# Side-chain changes in a minibinder against UPF0311 protein OB2597_07905

The target was UPF0311 protein OB2597_07905 from Rhodobacterales.

Target sequence: MPVQVRTRPLFDLSLEVGPAHDMRGPDGTGRLIYHVTGGAFDGARLRGRVLPVSGDWVRAEAGFGRIDVRLMLETDGGALIYMRYEGINTLGPEHRARLAEGKPLDPESYYFRTAAHFETADEGCDWLNRVVAVGVGSRTPSGVEYAVHEVL

Starting binder: SKLNFLRNLILLFQGDPEEDLKIMIIAFKRYAKETGDPLVIRLLELLERIQKNPNEEDLKEFKKVFRKYFSDVDESYAEYFFNQIRRIIKAN

This is the structural model for those sequences.
Amino acid sequence: MPVQVRTRPLFDLSLEVGPAHDMRGPDGTGRLIYHVTGGAFDGARLRGRVLPVSGDWVRAEAGFGRIDVRLMLETDGGALIYMRYEGINTLGPEHRARLAEGKPLDPESYYFRTAAHFETADEGCDWLNRVVAVGVGSRTPSGVEYAVHEVL
Amino acid sequence: SKLNFLRNLILLFQGDPEEDLKIMIIAFKRYAKETGDPLVIRLLELLERIQKNPNEEDLKEFKKVFRKYFSDVDESYAEYFFNQIRRIIKAN
Repeated sequence: MPVQVRTRPLFDLSLEVGPAHDMRGPDGTGRLIYHVTGGAFDGARLRGRVLPVSGDWVRAEAGFGRIDVRLMLETDGGALIYMRYEGINTLGPEHRARLAEGKPLDPESYYFRTAAHFETADEGCDWLNRVVAVGVGSRTPSGVEYAVHEVL
Repeated sequence: SKLNFLRNLILLFQGDPEEDLKIMIIAFKRYAKETGDPLVIRLLELLERIQKNPNEEDLKEFKKVFRKYFSDVDESYAEYFFNQIRRIIKAN
């Protein structure tokens, strides 16, 4: 029997995005760096806020973006967790127009997937140092959200 | 909120000035309809004017009205949007 990839929910994540430092060329490709000014994470074992020392180092390619996100998370108990994730986002012009109109997207119409790891010195969260997570990102009229799952 | 509107709009920009202006107009049309605010309606009008005839005078008026309506929002958001519109003007 082949090994199956199994996952379980870790937390839901939402980001508050600030203005970008935009170094894209005229064709829309290149480096784009967003300040992440805040956000929240909420799961059964972990909950708290995203600290404003966070960012997303996007590489815009032809027809998709490569995200490279570095977050400082703070739990409700004050524990600090560094989360870094990379991913692919194929959101296109038609999706952007729908979102601008305030309309939801079909989640099957684009690809937004991430892989993440964590670092923390907090003893209660130490188990995160040995976790690989995957995520499904969603663009909604209210912003950007991720369902983050622990790979078992 | 006013800040959430700006945040969500920033995420829709794709780096093509003409396409990004179209996105701004769509979003401000929706926002004008939702709020009914005369300043938002004026912002929309100015974006449509800039789309038809890019020029610095309409951008100057857009900045003035933008800062009046979004007065409680960090200036970095305002400058980001103004720069996106400047790219349209420079492309012409």

All structures and binding effects here came from computation, not experiment.

## Gln14Thr, Ile26Met and Tyr77Val

The starting binder served as the first template. Its loop residue Gln14 touched target Arg24 and Arg96, Ile26 in helix 2 lay against target Ala100 and Glu101, and Tyr77 in helix 5 covered target Gly18 and Pro19.

Predicted binding was weaker. Thr14 kept the same partners, Met26 traded Glu101 for Ala97, and Val77 no longer reached Gly18. Losing the broad aromatic ring may have hurt, but the changes were not tested separately.

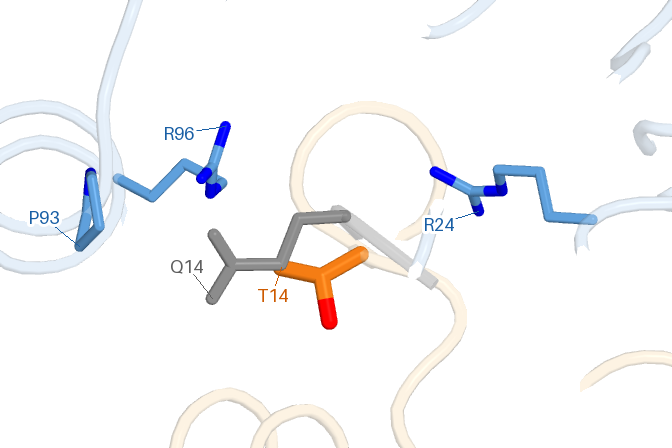
Gln14Thr beside target Arg24, Pro93 and Arg96, with the old side chain gray, the new one orange and target residues blue. Each close-up shows one of several predicted models, with close polar atoms joined by dashes; some don't hold up in repeat predictions, and the text doesn't count them.

## Ile10Gln

Ile10, in the binder's first helix, rested on target Pro19 and Tyr34.

This change strengthened predicted binding and entered the template. Gln10 hydrogen-bonded to the backbone of target Gly18 and Ala20. That strand apparently offered free polar groups, which an amide could satisfy and a hydrocarbon could not.

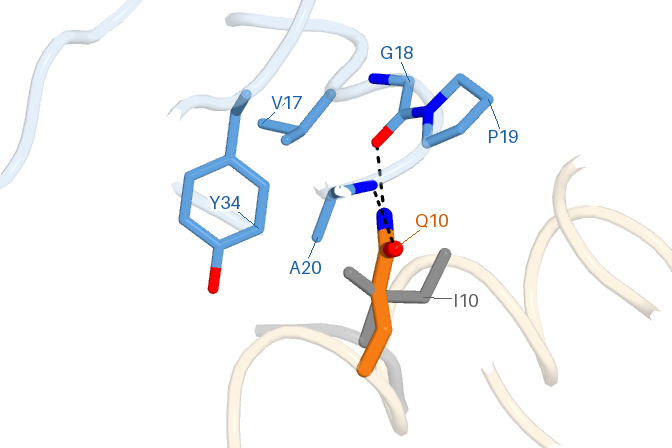
Ile10Gln with target Val17 through Ala20 and Tyr34.

## Arg7Gln, Leu9Ile and Ser76Gly

In helix 1, Arg7 formed a salt bridge with target Glu16 and a hydrogen bond with target Thr37, while Leu9 had no lasting contact. Ser76, in helix 5, sat against target Pro19.

The candidate was predicted to bind more strongly and became the template. The new residues only grazed the target, so their own contacts did not explain the gain. Elsewhere, binder Asn4 and Asn8 gained hydrogen bonds to the backbone of target Ser142 and Gly143, respectively, perhaps because helix 1 settled differently.

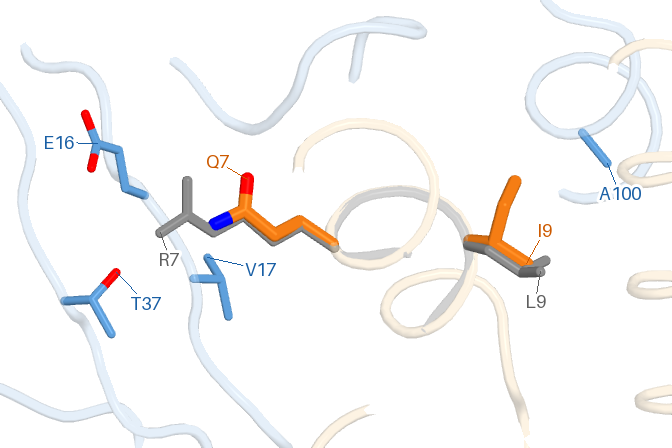
Arg7Gln and Leu9Ile with target Glu16, Val17, Thr37 and Ala100.

## Tyr80Phe

Binder Tyr80, in helix 5, lay against target Ala20 and Asp22 and hydrogen-bonded to target Asp22 and Arg24.

Predicted binding became much weaker, and the template kept tyrosine. Phe80 preserved the packing but had no hydroxyl for the hydrogen bonds, which probably mattered in this template.

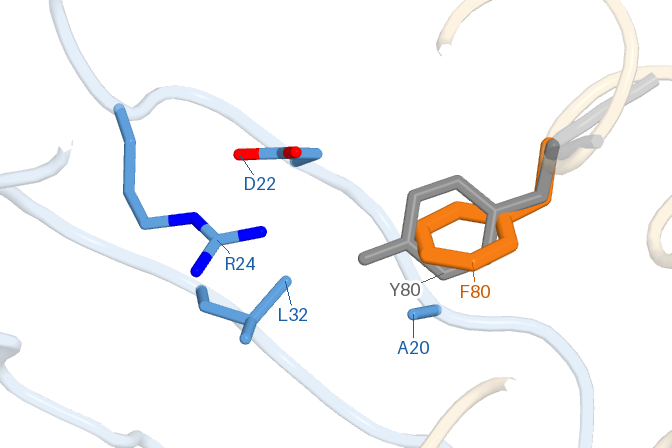
Tyr80Phe near target Ala20, Asp22, Arg24 and Leu32.

## Leu11Phe

Leu11, in helix 1, nestled against target Val17, Tyr34 and Arg139.

The result was weaker predicted binding. Phe11 kept those partners, reached target Gly143 and made a backbone hydrogen bond to Arg139, but binder Asn4 and Asn8 lost their hold on target Ser142. In this setting, fitting the larger ring may have cost more than it returned.

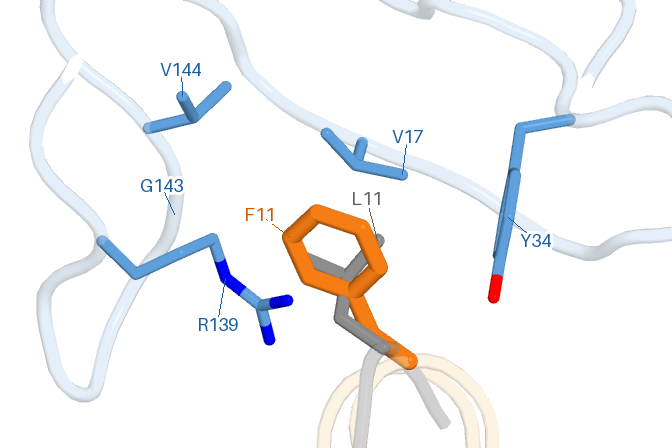
Leu11Phe among target Val17, Tyr34, Arg139, Gly143 and Val144.

## Gln7Arg, Gln10Ile and Ile88Tyr

Binder Gln7 brushed target Val17 and Thr37, Gln10 bonded to the backbone of target Gly18 and Ala20, and Ile88 in helix 5 had no regular partner.

Predicted binding was far weaker, and the candidate could not be placed reliably on the target. Losing the Gln10 amide plausibly contributed. However, the starting binder had tolerated both Arg7 and Ile10, so Tyr88 or the combination may also have been responsible.

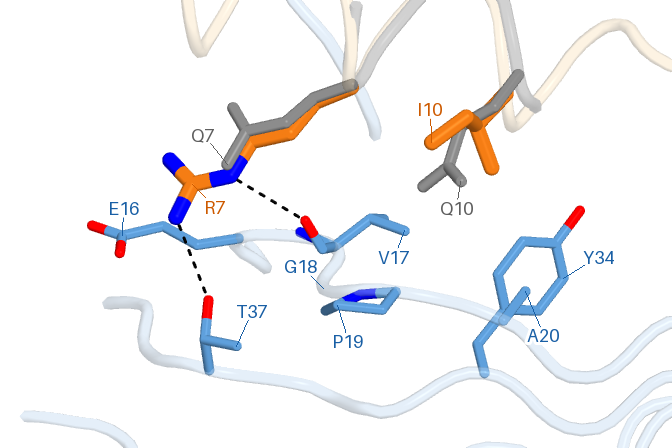
Gln10Ile and Gln7Arg with target Glu16 through Ala20, Tyr34 and Thr37.

## Leu11Phe, Gln14Ile and Asp16Thr

Binder Leu11 still contacted target Val17, Tyr34 and Arg139. In the following loop, Gln14 lay on target Arg96 and bonded through its backbone to target Arg24, while Asp16 made no persistent contact.

Together, the changes gave stronger predicted binding, and all were carried forward. Phe11 kept leucine's partners, Ile14 stayed on Arg96, and Thr16 skimmed target Asp27 and Gly28. Binder Gly15 took up a backbone bond to Arg24, and binder Glu19 and Asp20 formed salt bridges with Arg96 and Arg24, respectively.

Since Phe11 alone had been unfavorable, the loop changes probably mattered. Removing the charge of Asp16 near target Asp27 may have eased repulsion.

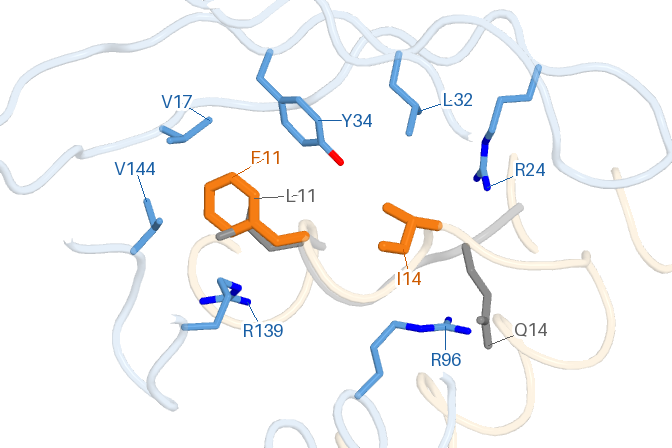
Leu11Phe and Gln14Ile with target Val17, Arg24, Tyr34, Arg96 and Arg139.

## Phe13Tyr

Phe13, in the same binder loop, hydrogen-bonded through its backbone to target Arg24.

Adding a hydroxyl made predicted binding much weaker. Tyr13 retained the backbone bond, so the contacts offered no explanation. The hydroxyl may have fitted poorly within the binder itself.

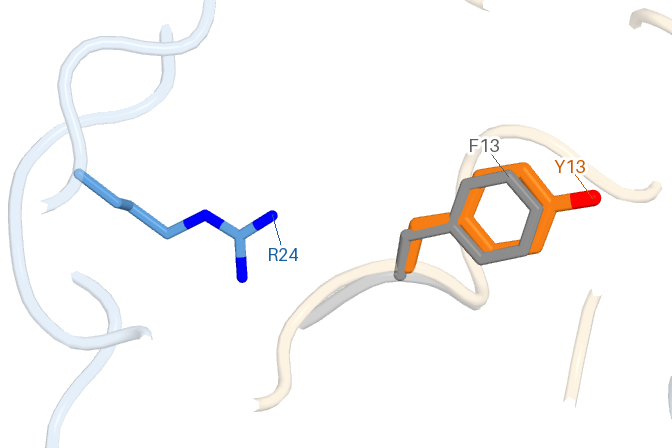
Phe13Tyr next to target Arg24.

## Leu12Ala, Ala27Asn and Asp74Glu

Leu12, in helix 1, packed against Arg96, Leu99 and Ala100 of a target helix. Ala27 in helix 2 lightly touched Ala100, and loop residue Asp74 grazed target Pro19.

This candidate's predicted binding was considerably weaker. Asn27 and Glu74 leaned more firmly on their partners, but Ala12 reached neither Leu99 nor Ala100, and binder Asp20 lost a salt bridge to Arg96. The missing hydrophobic packing was a likely cause, though it was not isolated.

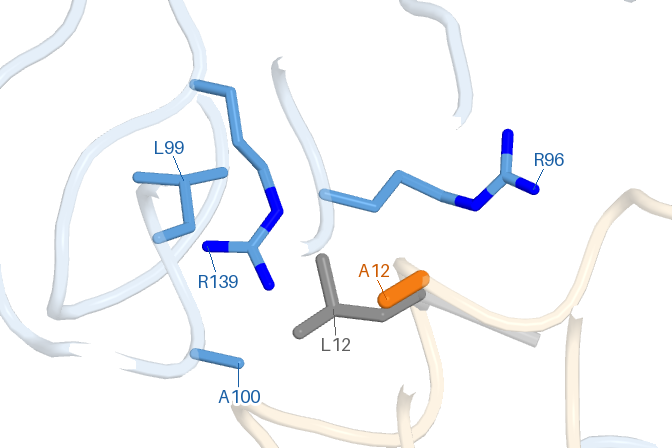
Leu12Ala facing target Arg96, Leu99, Ala100 and Arg139.

## Gly15Asp, Ala27Ser and Arg30Met

The backbone of binder Gly15 bonded to target Arg24. In helix 2, Ala27 sat just within reach of target Ala100, while Arg30 hydrogen-bonded to the Ala100 backbone and lay along target Glu101 and Gly102.

Far weaker binding was predicted, with no dependable binding position. Aspartate may have crowded or strained a loop suited to glycine, and methionine could not replace arginine's hydrogen bond. Either could have contributed.

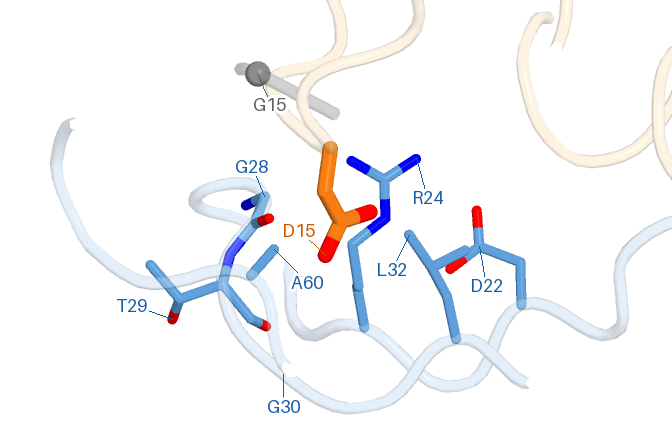
Gly15Asp, overlaid on the template's pose, near target Asp22, Arg24, Gly28 and Leu32.

## Ala27Leu

Binder Ala27 made only glancing contact with target Ala100.

With leucine there, predicted binding weakened. Leu27 did pack against Ala100, and binder Glu19 gained contact with target Pro93, so the contacts did not account for the decline. Extra bulk may have disturbed how the helices met.

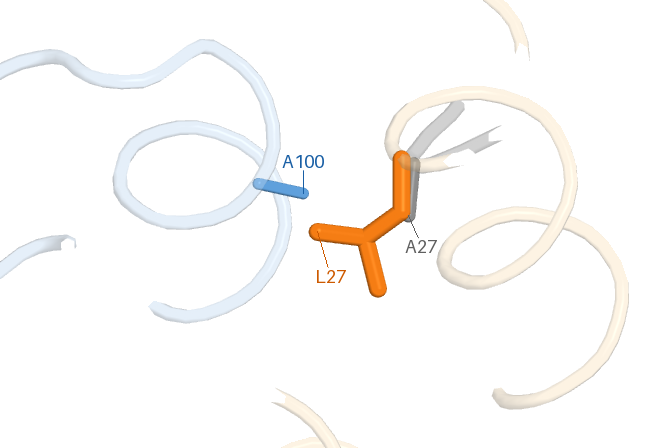
Ala27Leu opposite target Ala100.

## Ile14Asn

Ile14, in the binder loop, rested against target Arg96.

Predicted binding came out weaker than the template's. Asn14 replaced the packing with a hydrogen bond to Arg96. Arginine has a nonpolar stem as well as a charged tip, and lying against it was probably worth more than a polar bond competing with water.

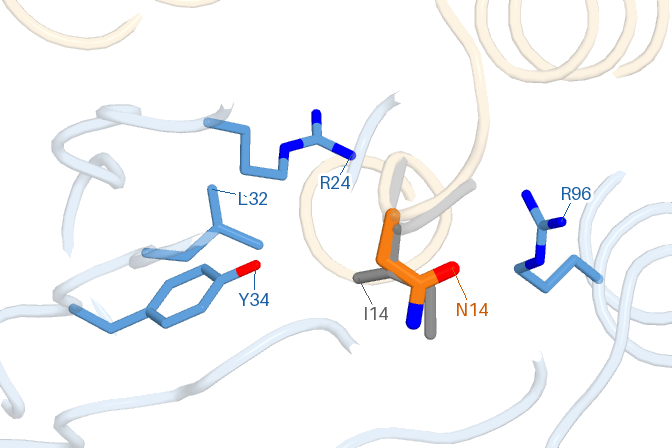
Ile14Asn with target Arg24, Leu32, Tyr34 and Arg96.

## Phe11Gln, Leu12Val and Ala27Arg

Binder Phe11 packed against target Val17, Tyr34 and Arg139, Leu12 against target Arg96, Leu99 and Ala100, and Ala27 only faintly against Ala100.

The combination greatly weakened predicted binding. Gln11 gained a backbone bond to Arg139 but kept its packing only with Val17. Val12 fell short of Ala100, which Arg27 now touched. Reduced hydrophobic coverage from helix 1 seemed a likely reason, although Arg27 could have shared the blame.

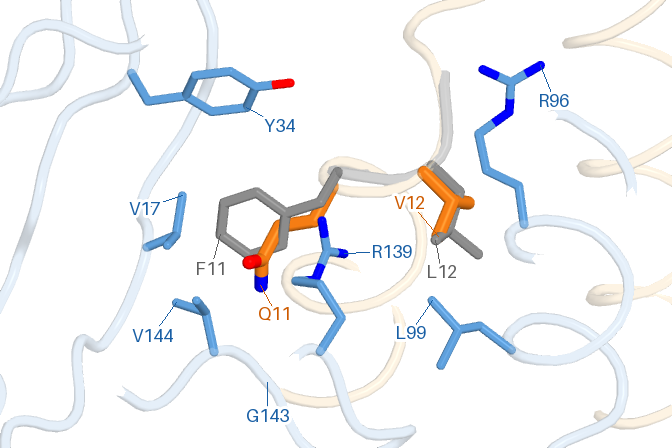
Leu12Val and Phe11Gln with target Val17, Tyr34, Arg96, Leu99 and Arg139.

## Gln7Ile, Gln10Leu and Pro17Ser

Binder Gln7 grazed target Val17, and Gln10 hydrogen-bonded to the backbone of target Val17, Gly18 and Ala20. Pro17, in helix 2, brushed the target loop from Pro26 to Gly28.

Predicted binding was again much weaker, and no trustworthy complex emerged. Leucine could not supply the Gln10 side-chain bonds, consistent with the earlier preference for glutamine over isoleucine. The other changes may have added to the loss.

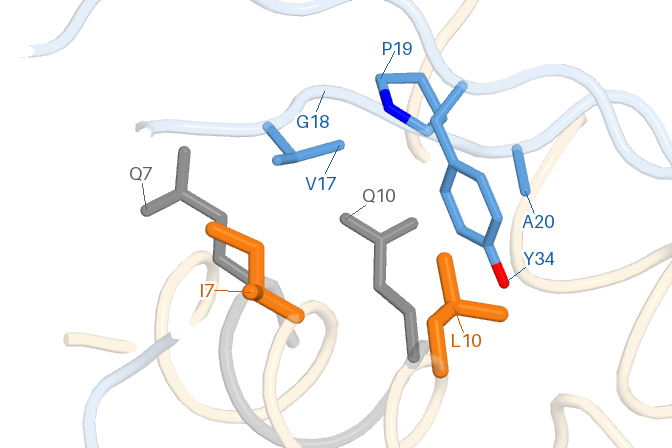
Gln10Leu and Gln7Ile, overlaid on the template's pose, with target Val17 through Ala20 and Tyr34.

## Glu56Asp, Tyr80Phe and Gln84Leu

Glu56, in helix 4, had no consistent target contact. In helix 5, Tyr80 lay on target Ala20 and Asp22, while Gln84 hydrogen-bonded to target Asp22 and Arg24.

Predicted binding was stronger, and these changes were kept. Asp56 still had no partner, Phe80 preserved the packing, and Leu84 only brushed Asp22 and Arg24. Binder Arg87 gained a salt bridge to Asp22.

Unlike in the earlier template, Tyr80 had no hydrogen bonds to lose, which may explain why phenylalanine was now tolerated. No single change could be credited with the gain.

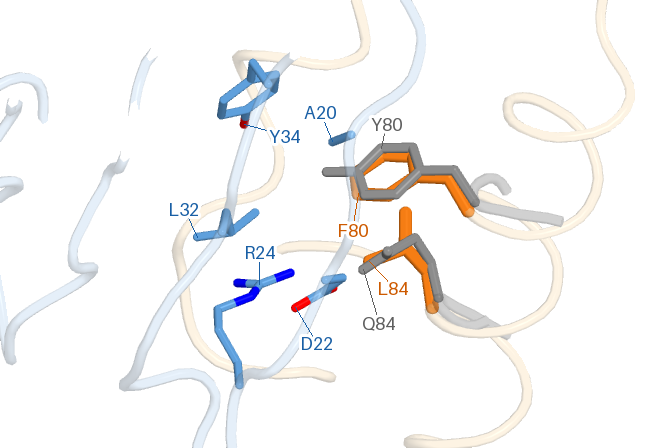
Tyr80Phe and Gln84Leu near target Ala20, Asp22, Arg24, Leu32 and Tyr34.

## The resulting design

That candidate was the best overall, with a confidently modelled interface and far stronger predicted binding than the starting binder. It carried Arg7Gln, Leu9Ile, Ile10Gln, Leu11Phe, Gln14Ile, Asp16Thr, Glu56Asp, Ser76Gly, Tyr80Phe and Gln84Leu.

Final binder: SKLNFLQNIQFLFIGTPEEDLKIMIIAFKRYAKETGDPLVIRLLELLERIQKNPNDEDLKEFKKVFRKYFSDVDEGYAEFFFNLIRRIIKAN

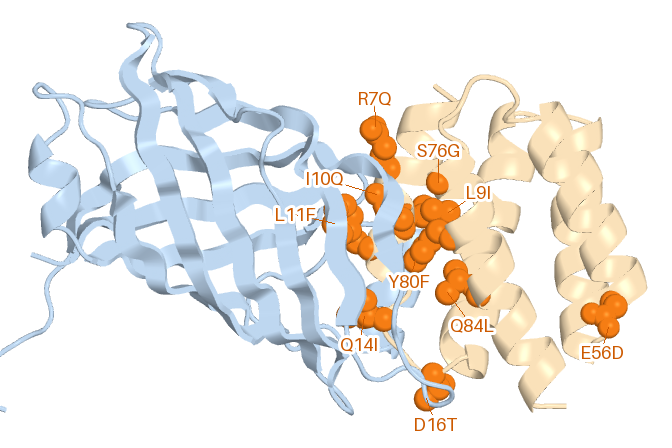
The whole final complex, with the target pale blue, the binder pale orange and side chains that differ from the start as orange spheres.

## What the target wanted from a binder

The predictions favored glutamine at binder position 10, bonding to the target backbone at Gly18 and Ala20. Beside it, they favored hydrophobic side chains: leucine or, in the right setting, phenylalanine at 11 against target Val17, Tyr34 and Arg139; leucine at 12 against the target helix; and isoleucine at 14 on target Arg96.

The best model also used the backbone of binder Phe13 and Gly15 to hold target Arg24, and binder Glu19 and Asp20 to pair with target Arg96, with Asp20 also reaching Arg24. Binder Ile23, Ile26 and Arg30 lined the target helix. Binder Tyr77 and Phe80 laid aromatic rings along target Gly18 to Asp22, and binder Arg87 paired with Asp22.

Single changes argued against tyrosine at binder position 13, asparagine at 14, leucine at 27, and removing the Tyr80 hydroxyl while it was hydrogen-bonded. Grouped changes cautioned, less directly, against making position 10 nonpolar, making 11 polar, shrinking 12 or 77, and replacing Gly15 or Arg30.